# Shaping a minibinder for a DUF5641 protein

The target is a DUF5641 domain-containing protein from the gambiae species complex.

Target sequence: MEVQYHRVENVKNSSMAVSNIRVAKINRNQHGLRGNLTFLKDIGNNYLLFTEIYHSSLGNNQFTRTPYKLPILGICDFNSYMLNEYRDYLEDVIENLPLDNECPIGARVLVVKDVIFDSNAWPQQGRPGLWKVEMKIVEALTSTNILELHFYINVYDY

Starting binder: MELSKEGKIAYIAQALYAARKAASEGEVKPEDLSDEEKYKAVRKFFSATGDPDVLDLTPEEFDEIFKEAKKLVDKEDIKFLIKFIQ

Modelled complex:
Amino acid sequence: MEVQYHRVENVKNSSMAVSNIRVAKINRNQHGLRGNLTFLKDIGNNYLLFTEIYHSSLGNNQFTRTPYKLPILGICDFNSYMLNEYRDYLEDVIENLPLDNECPIGARVLVVKDVIFDSNAWPQQGRPGLWKVEMKIVEALTSTNILELHFYINVYDY
Amino acid sequence: MELSKEGKIAYIAQALYAARKAASEGEVKPEDLSDEEKYKAVRKFFSATGDPDVLDLTPEEFDEIFKEAKKLVDKEDIKFLIKFIQ
């Protein structure tokens, strides 16, 4: 099974965080993420990461919500526990990546340089088609959405 | 497609754990909230995100699931709390 980024929608920016991440063709066979994710202020575990995962078996805009979810984590915990398996790779392709124990994460520009989707990270039961991962960062106290990205991912069964 | 009952328990447990950590780092301490206040806070949070796996629960279903989720959070098993849900 082959997995590649298709496109990114930068749905919501705020005074706390701004994204211009996009998908770029890196070479004839690979697509990757490029751009900046900017934290305009320090971000701690009082900001939670949410996901919702959708699938289009036809590869079009007819999406069905799936039961699959990434865990709900504060941003520091996401950095420490979810990114840790990929940290060696991400340090090579993201400038200013937070240290594994950094909390709060200080204001900065994360420079994303050709992050390629690891096809082995995709669930073995993942069906072919177009997948959409909606990702939101939400301030826990106010329930305010401060950043929202939609990642579109093609899954091919060759 | 709807989460299983076990999936909903795990999901709400993750939300409770994340909210507890958020409160301890900057705001209201979890010990200061009653069980009813925690229940209302969780539902308000999911109302803001629009998650039907939580919002479509009846109050009785939510209460049952919330009690089971609280038991999981009290165990503080980090591997459970960072697991992929289905």
């Amino acid at each position: 099974m082959e997995v590649q980024y298709h496109r990114v929608e930068n749905v919501k920016n705020s005074s706390m965080a701004v994204s211009n991440i996009r998908v770029a063709k890196i070479n004839r066979n690979q697509h990757g993420l490029r751009g900046n994710l900017t934290f305009l202020k320090d971000i701690g575990n009082n900001y939670l990461l949410f996901t919702e995962i959708y699938h289009s078996s036809l590869g079009n805009n007819q999406f069905t919500r799936t039961p699959y979810k990434l865990p709900i984590l504060g941003i520091c915990d996401f950095n420490s526990y979810m990114l840790n398996e990929y940290r060696d790779y991400l340090e090579d392709v993201i400038e200013n990546l937070p240290l594994d124990n950094e909390c709060p994460i200080g204001a900065r520009v994360l420079v994303v340089k050709d992050v390629i989707f690891d096809s082995n990270a995709w669930p073995q039961q993942g069906r072919p088609g177009l997948w959409k991962v909606e990702m939101k960062i939400v301030e826990a106290l106010t329930s305010t959405n401060i950043l929202e990205l939609h990642f579109y991912i093609n899954v091919y069964d060759y | 497609m709807e989460l299983s009952k076990e999936g909903k328990i795990a999901y709400i447990a993750q939300a409770l754990y994340a909210a507890r950590k958020a409160a301890s780092e900057g705001e209201v301490k979890p010990e200061d909230l009653s069980d009813e206040e925690k229940y209302k806070a969780v539902r308000k949070f999911f109302s803001a995100t629009g998650d039907p796996d939580v919002l479509d629960l009846t109050p009785e279903e939510f209460d049952e699931i919330f009690k089971e989720a609280k038991k999981l959070v009290d165990k503080e098993d980090i591997k459970f709390l960072i697991k992929f849900i289905q």

Every structure and binding outcome here is a computed prediction, not a measurement.

## The binder's helices over target Leu48, Phe50 and Ile72

Problem: Binder Ala18 rests against target Leu48 and Ile72, and binder Phe46 against Ile72. Binder Glu2 only grazes target Pro67, as Leu81 does Pro71 and Leu73. What does Glu2Pro + Ala18Arg + Phe46Tyr + Leu81Phe do?

Solution: It is predicted to diminish binding, and no reliable complex emerges. A long, charged arginine may fit poorly against these hydrophobic residues, though any of the mutations could be responsible. The starting binder remains the working design.

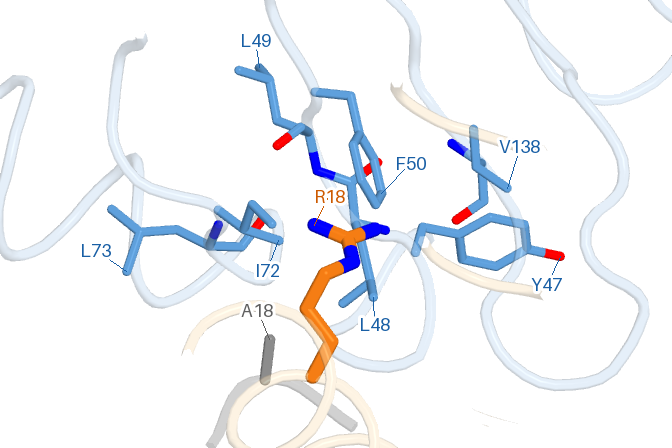
Ala18Arg overlaid on the earlier pose near target Leu48, Phe50 and Ile72, with the old side chain gray, the new one orange and target residues blue. Only one of the repeated predictions is pictured each time, with dashes for its possible hydrogen bonds; the text counts only contacts that most of the models share.

Problem: Binder Tyr11 lies against target Lys69 and Ile72, while binder Asp53 forms salt bridges with target Arg65 and Lys69. How does Glu2Leu + Tyr11Leu + Asp53Trp fare?

Solution: The result is a predicted loss, with the binder's placement uncertain. Tryptophan cannot replace aspartate's salt bridges, making it a plausible but unproven cause.

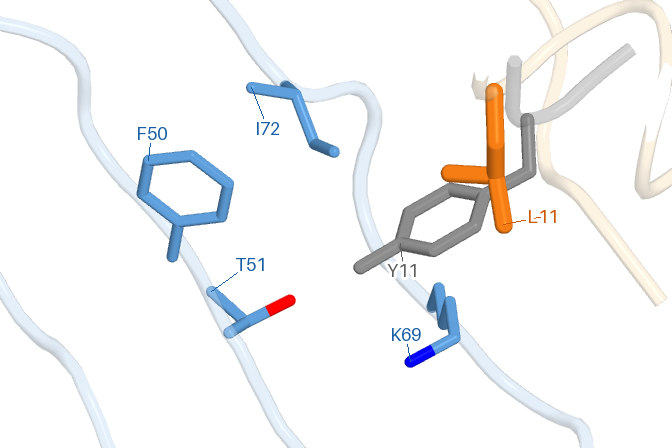
Tyr11Leu beside target Lys69 and Ile72.

Problem: Binder Ala15, in the first helix, just brushes target Ile72. What happens with Ala15Val?

Solution: Predicted binding drops, and the model finds no dependable arrangement. Valine branches close to the backbone, so it may crowd this spot or suit the helix less well than alanine.

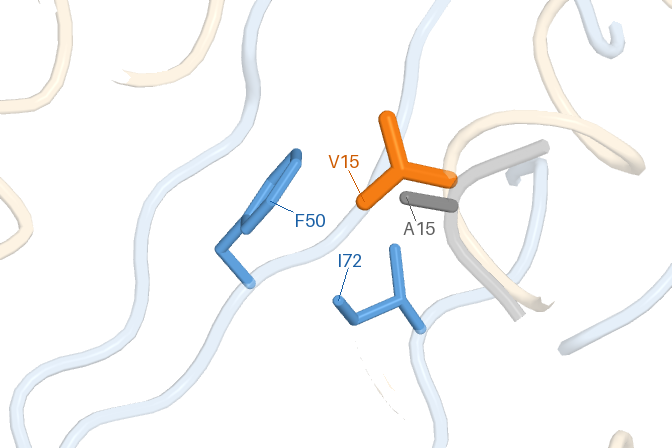
Ala15Val near target Phe50 and Ile72.

Problem: Binder Lys21 forms a salt bridge with target Asp77, Phe45 covers target Leu48 and Phe50, and Pro52 leans on target Arg65. What follows from Lys21Leu + Phe45Leu + Pro52Val?

Solution: This design is also predicted to diminish binding, and its docking is unclear. Losing the charge pair or proline's rigidity could matter, but the effects cannot be separated.

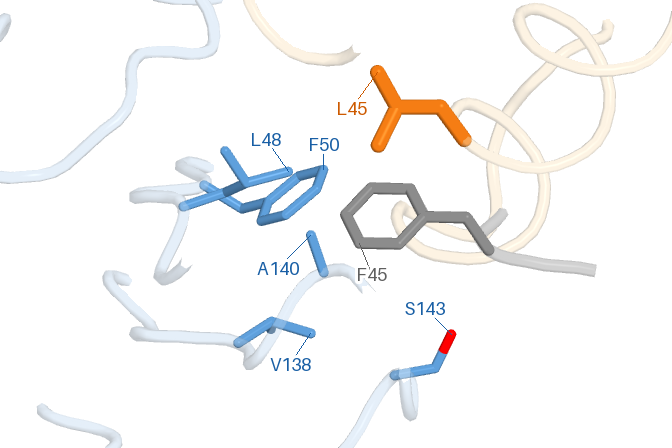
Phe45Leu among target Leu48, Phe50 and Val138.

## The binder's loops

Problem: Binder Glu27, in the loop after the first helix, has no lasting contact with the target. Does Glu27Met change anything?

Solution: Yes, it is predicted to boost binding, and it joins the working design. Met27 meets target Leu141, and binder Met1 gains a backbone hydrogen bond to target Arg65. A flexible, nonpolar side chain probably settles against this edge more readily than a charged one.

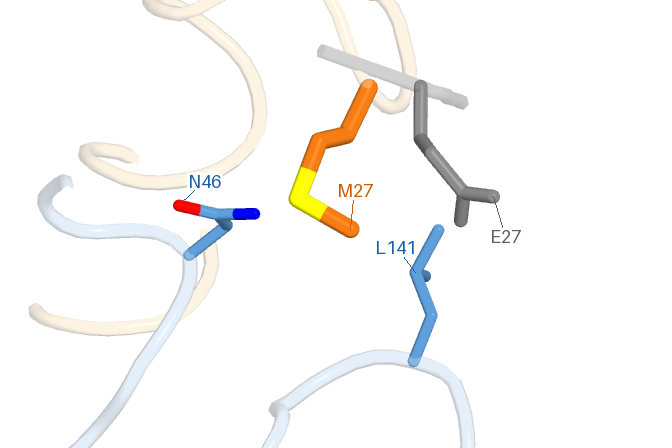
Glu27Met near target Asn46 and Leu141.

Problem: Binder Lys29, in the same loop, likewise makes no consistent target contact. What does Lys29Gly do?

Solution: It brings a predicted loss and an uncertain complex. Contacts don't explain this, though glycine may loosen the loop.

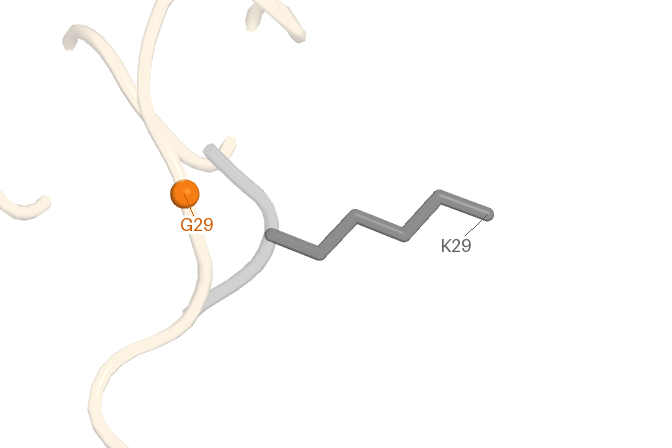
Lys29Gly overlaid on the earlier pose, with no target residue close enough to draw.

Problem: In the binder's C-terminal tail, Lys83 only skims target Lys69 and Pro71. How does Lys83Val fare?

Solution: The predicted loss is large, and no trustworthy pose remains. Such light contacts cannot account for it. Perhaps valine alters how the tail presents the neighboring Phe84 and Ile85.

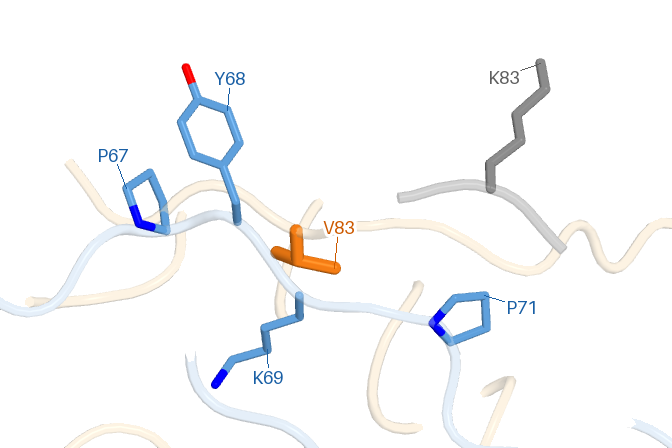
Lys83Val overlaid on the earlier pose beside target Lys69 and Pro71.

## Target Asn45, Asn46 and the neighboring strands

Problem: Binder Glu25 hydrogen-bonds to the backbone of target Asn45 and Asn46, while Val28 has no regular partner. Binder Tyr11 still contacts target Lys69 and Ile72, and Phe45 covers target Leu48, Phe50 and Val138. What comes of Tyr11Leu + Glu25Gln + Val28Leu + Phe45Met?

Solution: Predicted binding is essentially unchanged, so the working design stays as it is. Leu11 keeps tyrosine's partners, Gln25 hydrogen-bonds to target Asn45, and Leu28 reaches target Asn46. Met45 retains target Leu48 and Phe50, trades Val138 for Ala140, and adds a backbone hydrogen bond to Ser143. Aromatic rings seem dispensable at binder positions 11 and 45, although gains and losses could be cancelling.

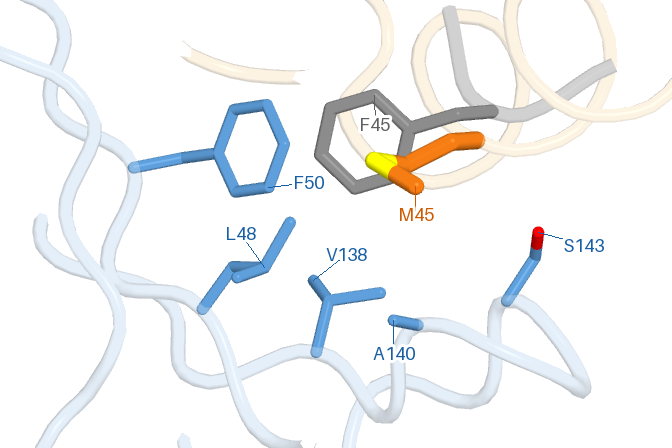
Phe45Met near target Leu48, Phe50, Ala140 and Ser143.

Problem: Glu25Asp keeps the charge of the binder residue that hydrogen-bonds to target Asn45 and Asn46, but shortens it by one carbon. What is the effect?

Solution: The mutation is predicted to diminish binding, leaving the pose unresolved. Since the previous design tolerated glutamine, reach may matter more here than charge.

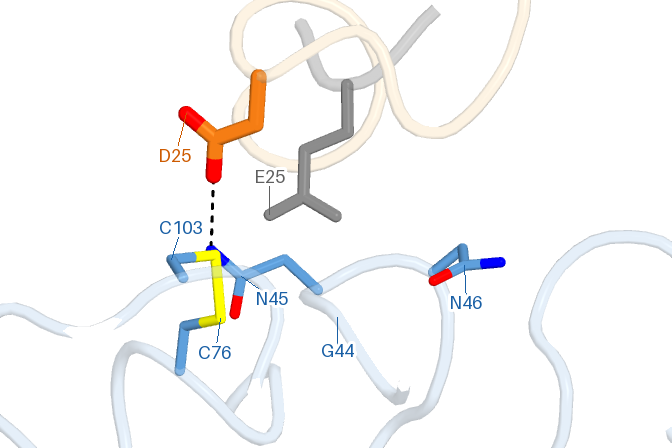
Glu25Asp beside target Gly44, Asn45 and Asn46.

Problem: Binder Ala19 and Leu33 lack stable target contacts. Binder Phe45 sits on target Leu48, Phe50 and Val138, and Ile85 pairs its backbone with target Lys69. How does Ala19Leu + Leu33Pro + Phe45Leu + Ile85Val fare?

Solution: A large predicted gain makes this the working design. Leu19 reaches target Ala140, Leu45 and Val85 preserve their predecessors' contacts, and Pro33 stays off the interface. Binder Lys21, Met27 and Val28 also settle against target Asp77, Gly44 and Asn46, respectively. The binder may seat more snugly overall, but no single mutation can take the credit.

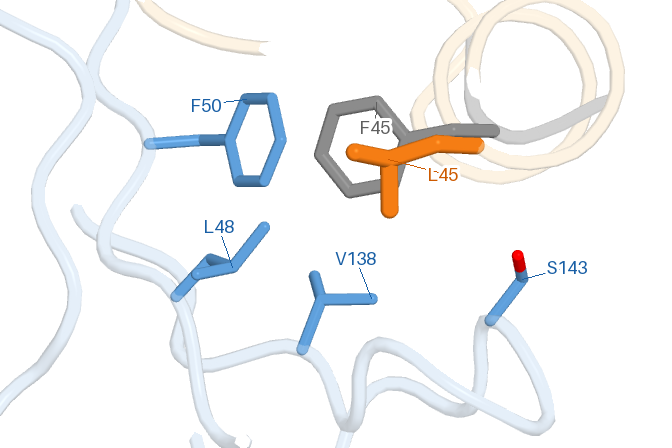
Phe45Leu against target Leu48, Phe50 and Val138.

## The charged contacts at target Arg65, Lys69 and Asp77

Problem: Binder Lys21 pairs with target Asp77, and Phe46 contacts target Phe50 and Ile72. Binder Asp53 bridges to target Arg65 and Lys69, close to the like-charged Glu52. What does Lys21Leu + Phe46Tyr + Asp53Lys do?

Solution: It is predicted to diminish binding sharply, with no credible docking. The design removes the charge facing target Asp77, reverses the one facing Arg65 and Lys69, and brings a hydroxyl to a hydrophobic patch. Each could contribute.

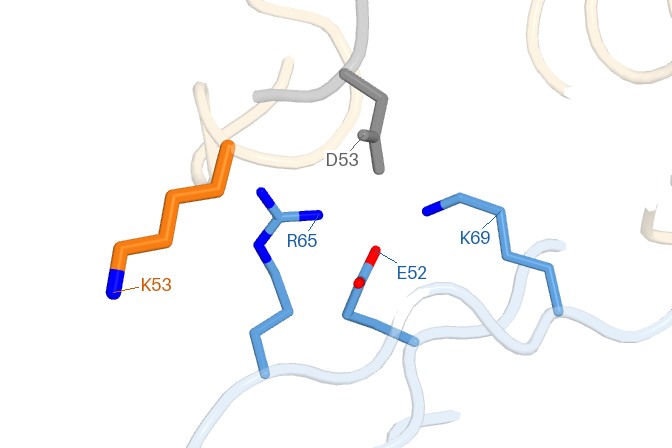
Asp53Lys overlaid on the earlier pose near target Glu52, Arg65 and Lys69.

Problem: Binder Gln14 touches target Pro71 and hydrogen-bonds to Ile72's backbone, while Leu45 covers target Leu48, Phe50 and Val138. Binder Asp51 forms a salt bridge with target Lys69 near Glu52, and Leu81 grazes target Pro71 and Leu73. What about Gln14Ser + Leu45Phe + Asp51Glu + Leu81Arg?

Solution: The outcome is a large predicted loss. Ser14 keeps the hydrogen bond, Glu51 adds a salt bridge to target Arg65, and Arg81 merely brushes target Pro71. However, Phe45 misses target Val138, binder Phe46 leaves target Phe50, and binder Lys44 and Ala48 leave target Ser143. The bulkier ring may displace the second helix, though this design doesn't isolate it. An extra salt bridge is no guarantee of a predicted gain.

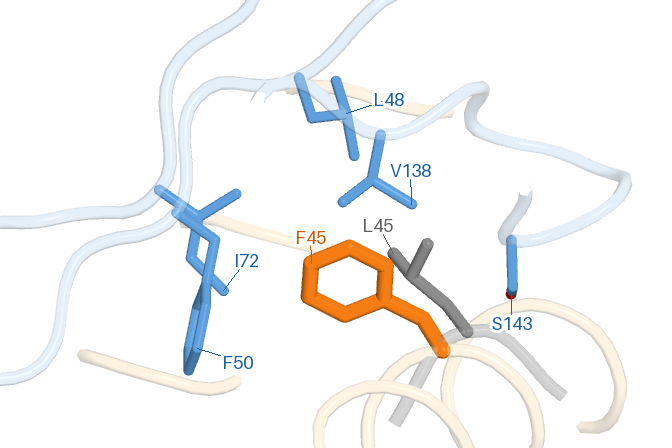
Leu45Phe near target Leu48, Phe50, Val138 and Ser143.

Problem: Binder Asp51 is attracted to target Lys69 but also sits close to the negative target Glu52. What is the net effect of Asp51Met?

Solution: Predicted binding falls steeply, and the complex becomes uncertain. The salt bridge probably outweighs the repulsion. Aspartate's short side chain may also help organize the loop leading into the third helix.

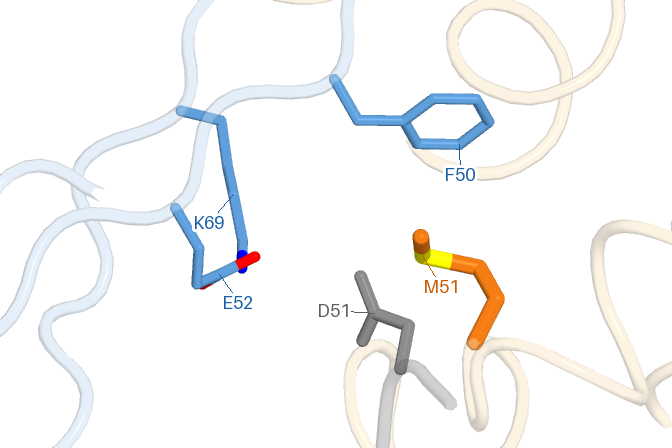
Asp51Met near target Phe50, Glu52 and Lys69.

## The helix faces near target Phe50 and Ile72

Problem: Binder Thr49, in the second helix, rests on target Phe50 and makes a backbone hydrogen bond to target Lys136. How does Thr49Ala fare?

Solution: It is predicted to boost binding and enters the working design. Ala49 preserves both interactions, although binder Lys21 stops packing against target Asp77 and Lys44 leaves target Ser143. Contacts alone don't explain the gain, but a small, unbranched residue may suit the helix and this spot better.

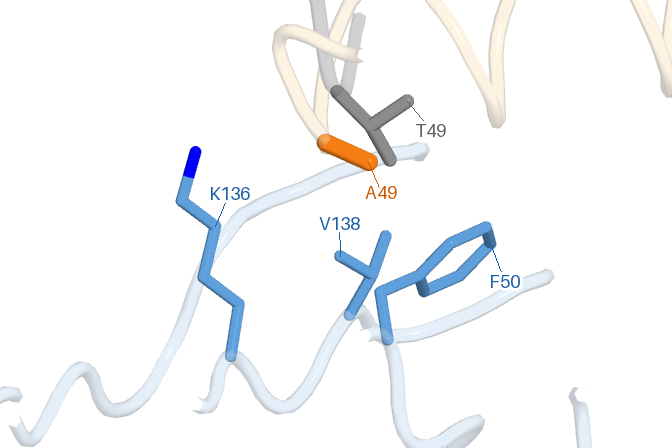
Thr49Ala beside target Phe50, Lys136 and Val138.

Problem: Binder Leu19 now only skims target Leu48 and Ala140, while Met27 lies across target Gly44, Asn45, Asn46 and Pro104. Binder Ala49 contacts target Phe50 and Lys136, and Phe80 has no persistent partner. What follows from Leu19Ala + Met27Gln + Ala49Val + Phe80His?

Solution: This combination gives a predicted loss. Ala19, Gln27 and His80 make no lasting target contacts, and binder Val28 leaves target Asn46. Val49 keeps alanine's contacts but restores threonine-like branching. Both the lost loop packing and that branching are plausible causes, consistent with the earlier single mutations.

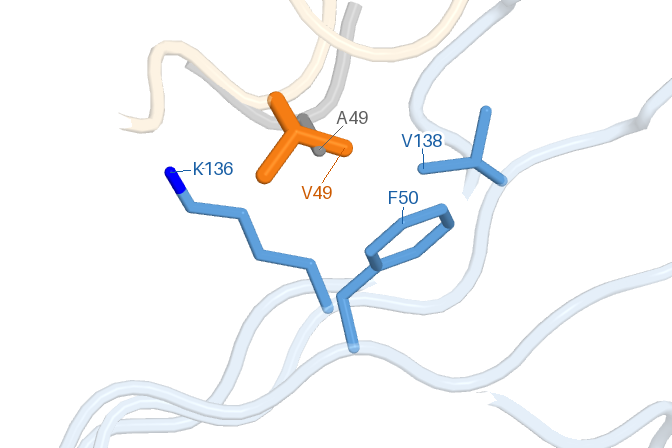
Ala49Val beside target Phe50, Lys136 and Val138.

Problem: Binder Tyr11 lies against target Lys69 and Ile72, while Ala10 and Ala41 have no steady partners on the target. What does Ala10Leu + Tyr11Leu + Ala41Met do?

Solution: It earns a predicted gain and becomes the working design. Leu11 keeps both partners, while Leu10 and Met41 stay off the interface. Binder Gln14 gains packing against target Ile72 and Ala22 against target Asn46, though Leu3 leaves target Lys69. Better packing within the binder is one possibility, but the contributions are unresolved.

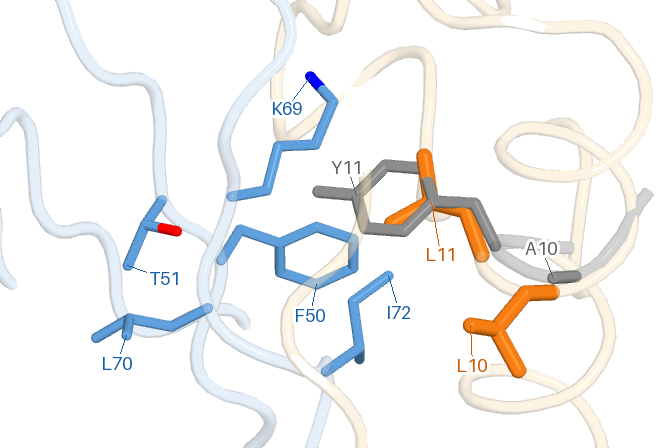
Tyr11Leu + Ala10Leu near target Phe50, Lys69 and Ile72.

## What this target wants

That last working design is the best overall, with a confidently modelled interface and a large predicted gain over the start. It carries Ala10Leu + Tyr11Leu + Ala19Leu + Glu27Met + Leu33Pro + Ala41Met + Phe45Leu + Thr49Ala + Ile85Val.

Final binder: MELSKEGKILLIAQALYALRKAASEGMVKPEDPSDEEKYKMVRKLFSAAGDPDVLDLTPEEFDEIFKEAKKLVDKEDIKFLIKFVQ

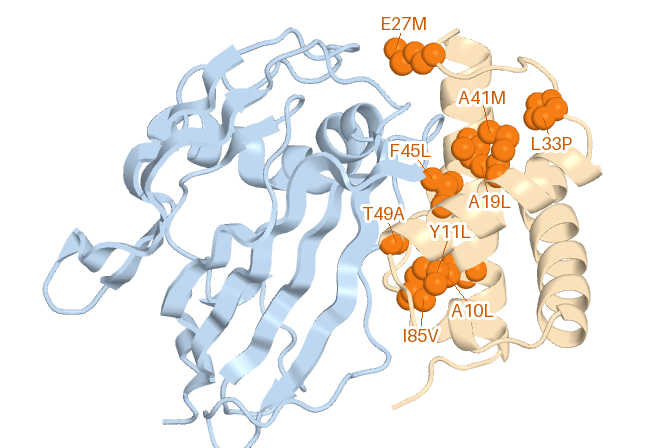
The final complex, with the target pale blue, the binder pale orange and side chains that differ from the start as orange spheres.

The predictions favor nonpolar cover for target Leu48, Phe50 and Ile72, supplied by binder Leu11, Leu45 and Phe46, with small alanines at 15, 18 and 49. At the target's Gly44–Asn46 loop, they favor methionine at binder position 27 and a polar side chain with glutamate's reach at 25.

They also favor complementary charges: binder Asp51 and Asp53 facing the target's Arg65 and Lys69 patch, and binder Lys21 facing target Asp77. Binder Met1, Gln14 and Val85 hydrogen-bond to the target's backbone, while Ile78, Ile82 and Phe84 pack the tail against target Tyr81, Leu73 and Tyr68.

The clearest things to avoid, each a predicted loss on its own, are valine at binder position 15 or 83, aspartate at 25, glycine at 29 and methionine at 51. Replacing binder Lys21 or Asp53 also looks risky, though that evidence comes only from combined mutations.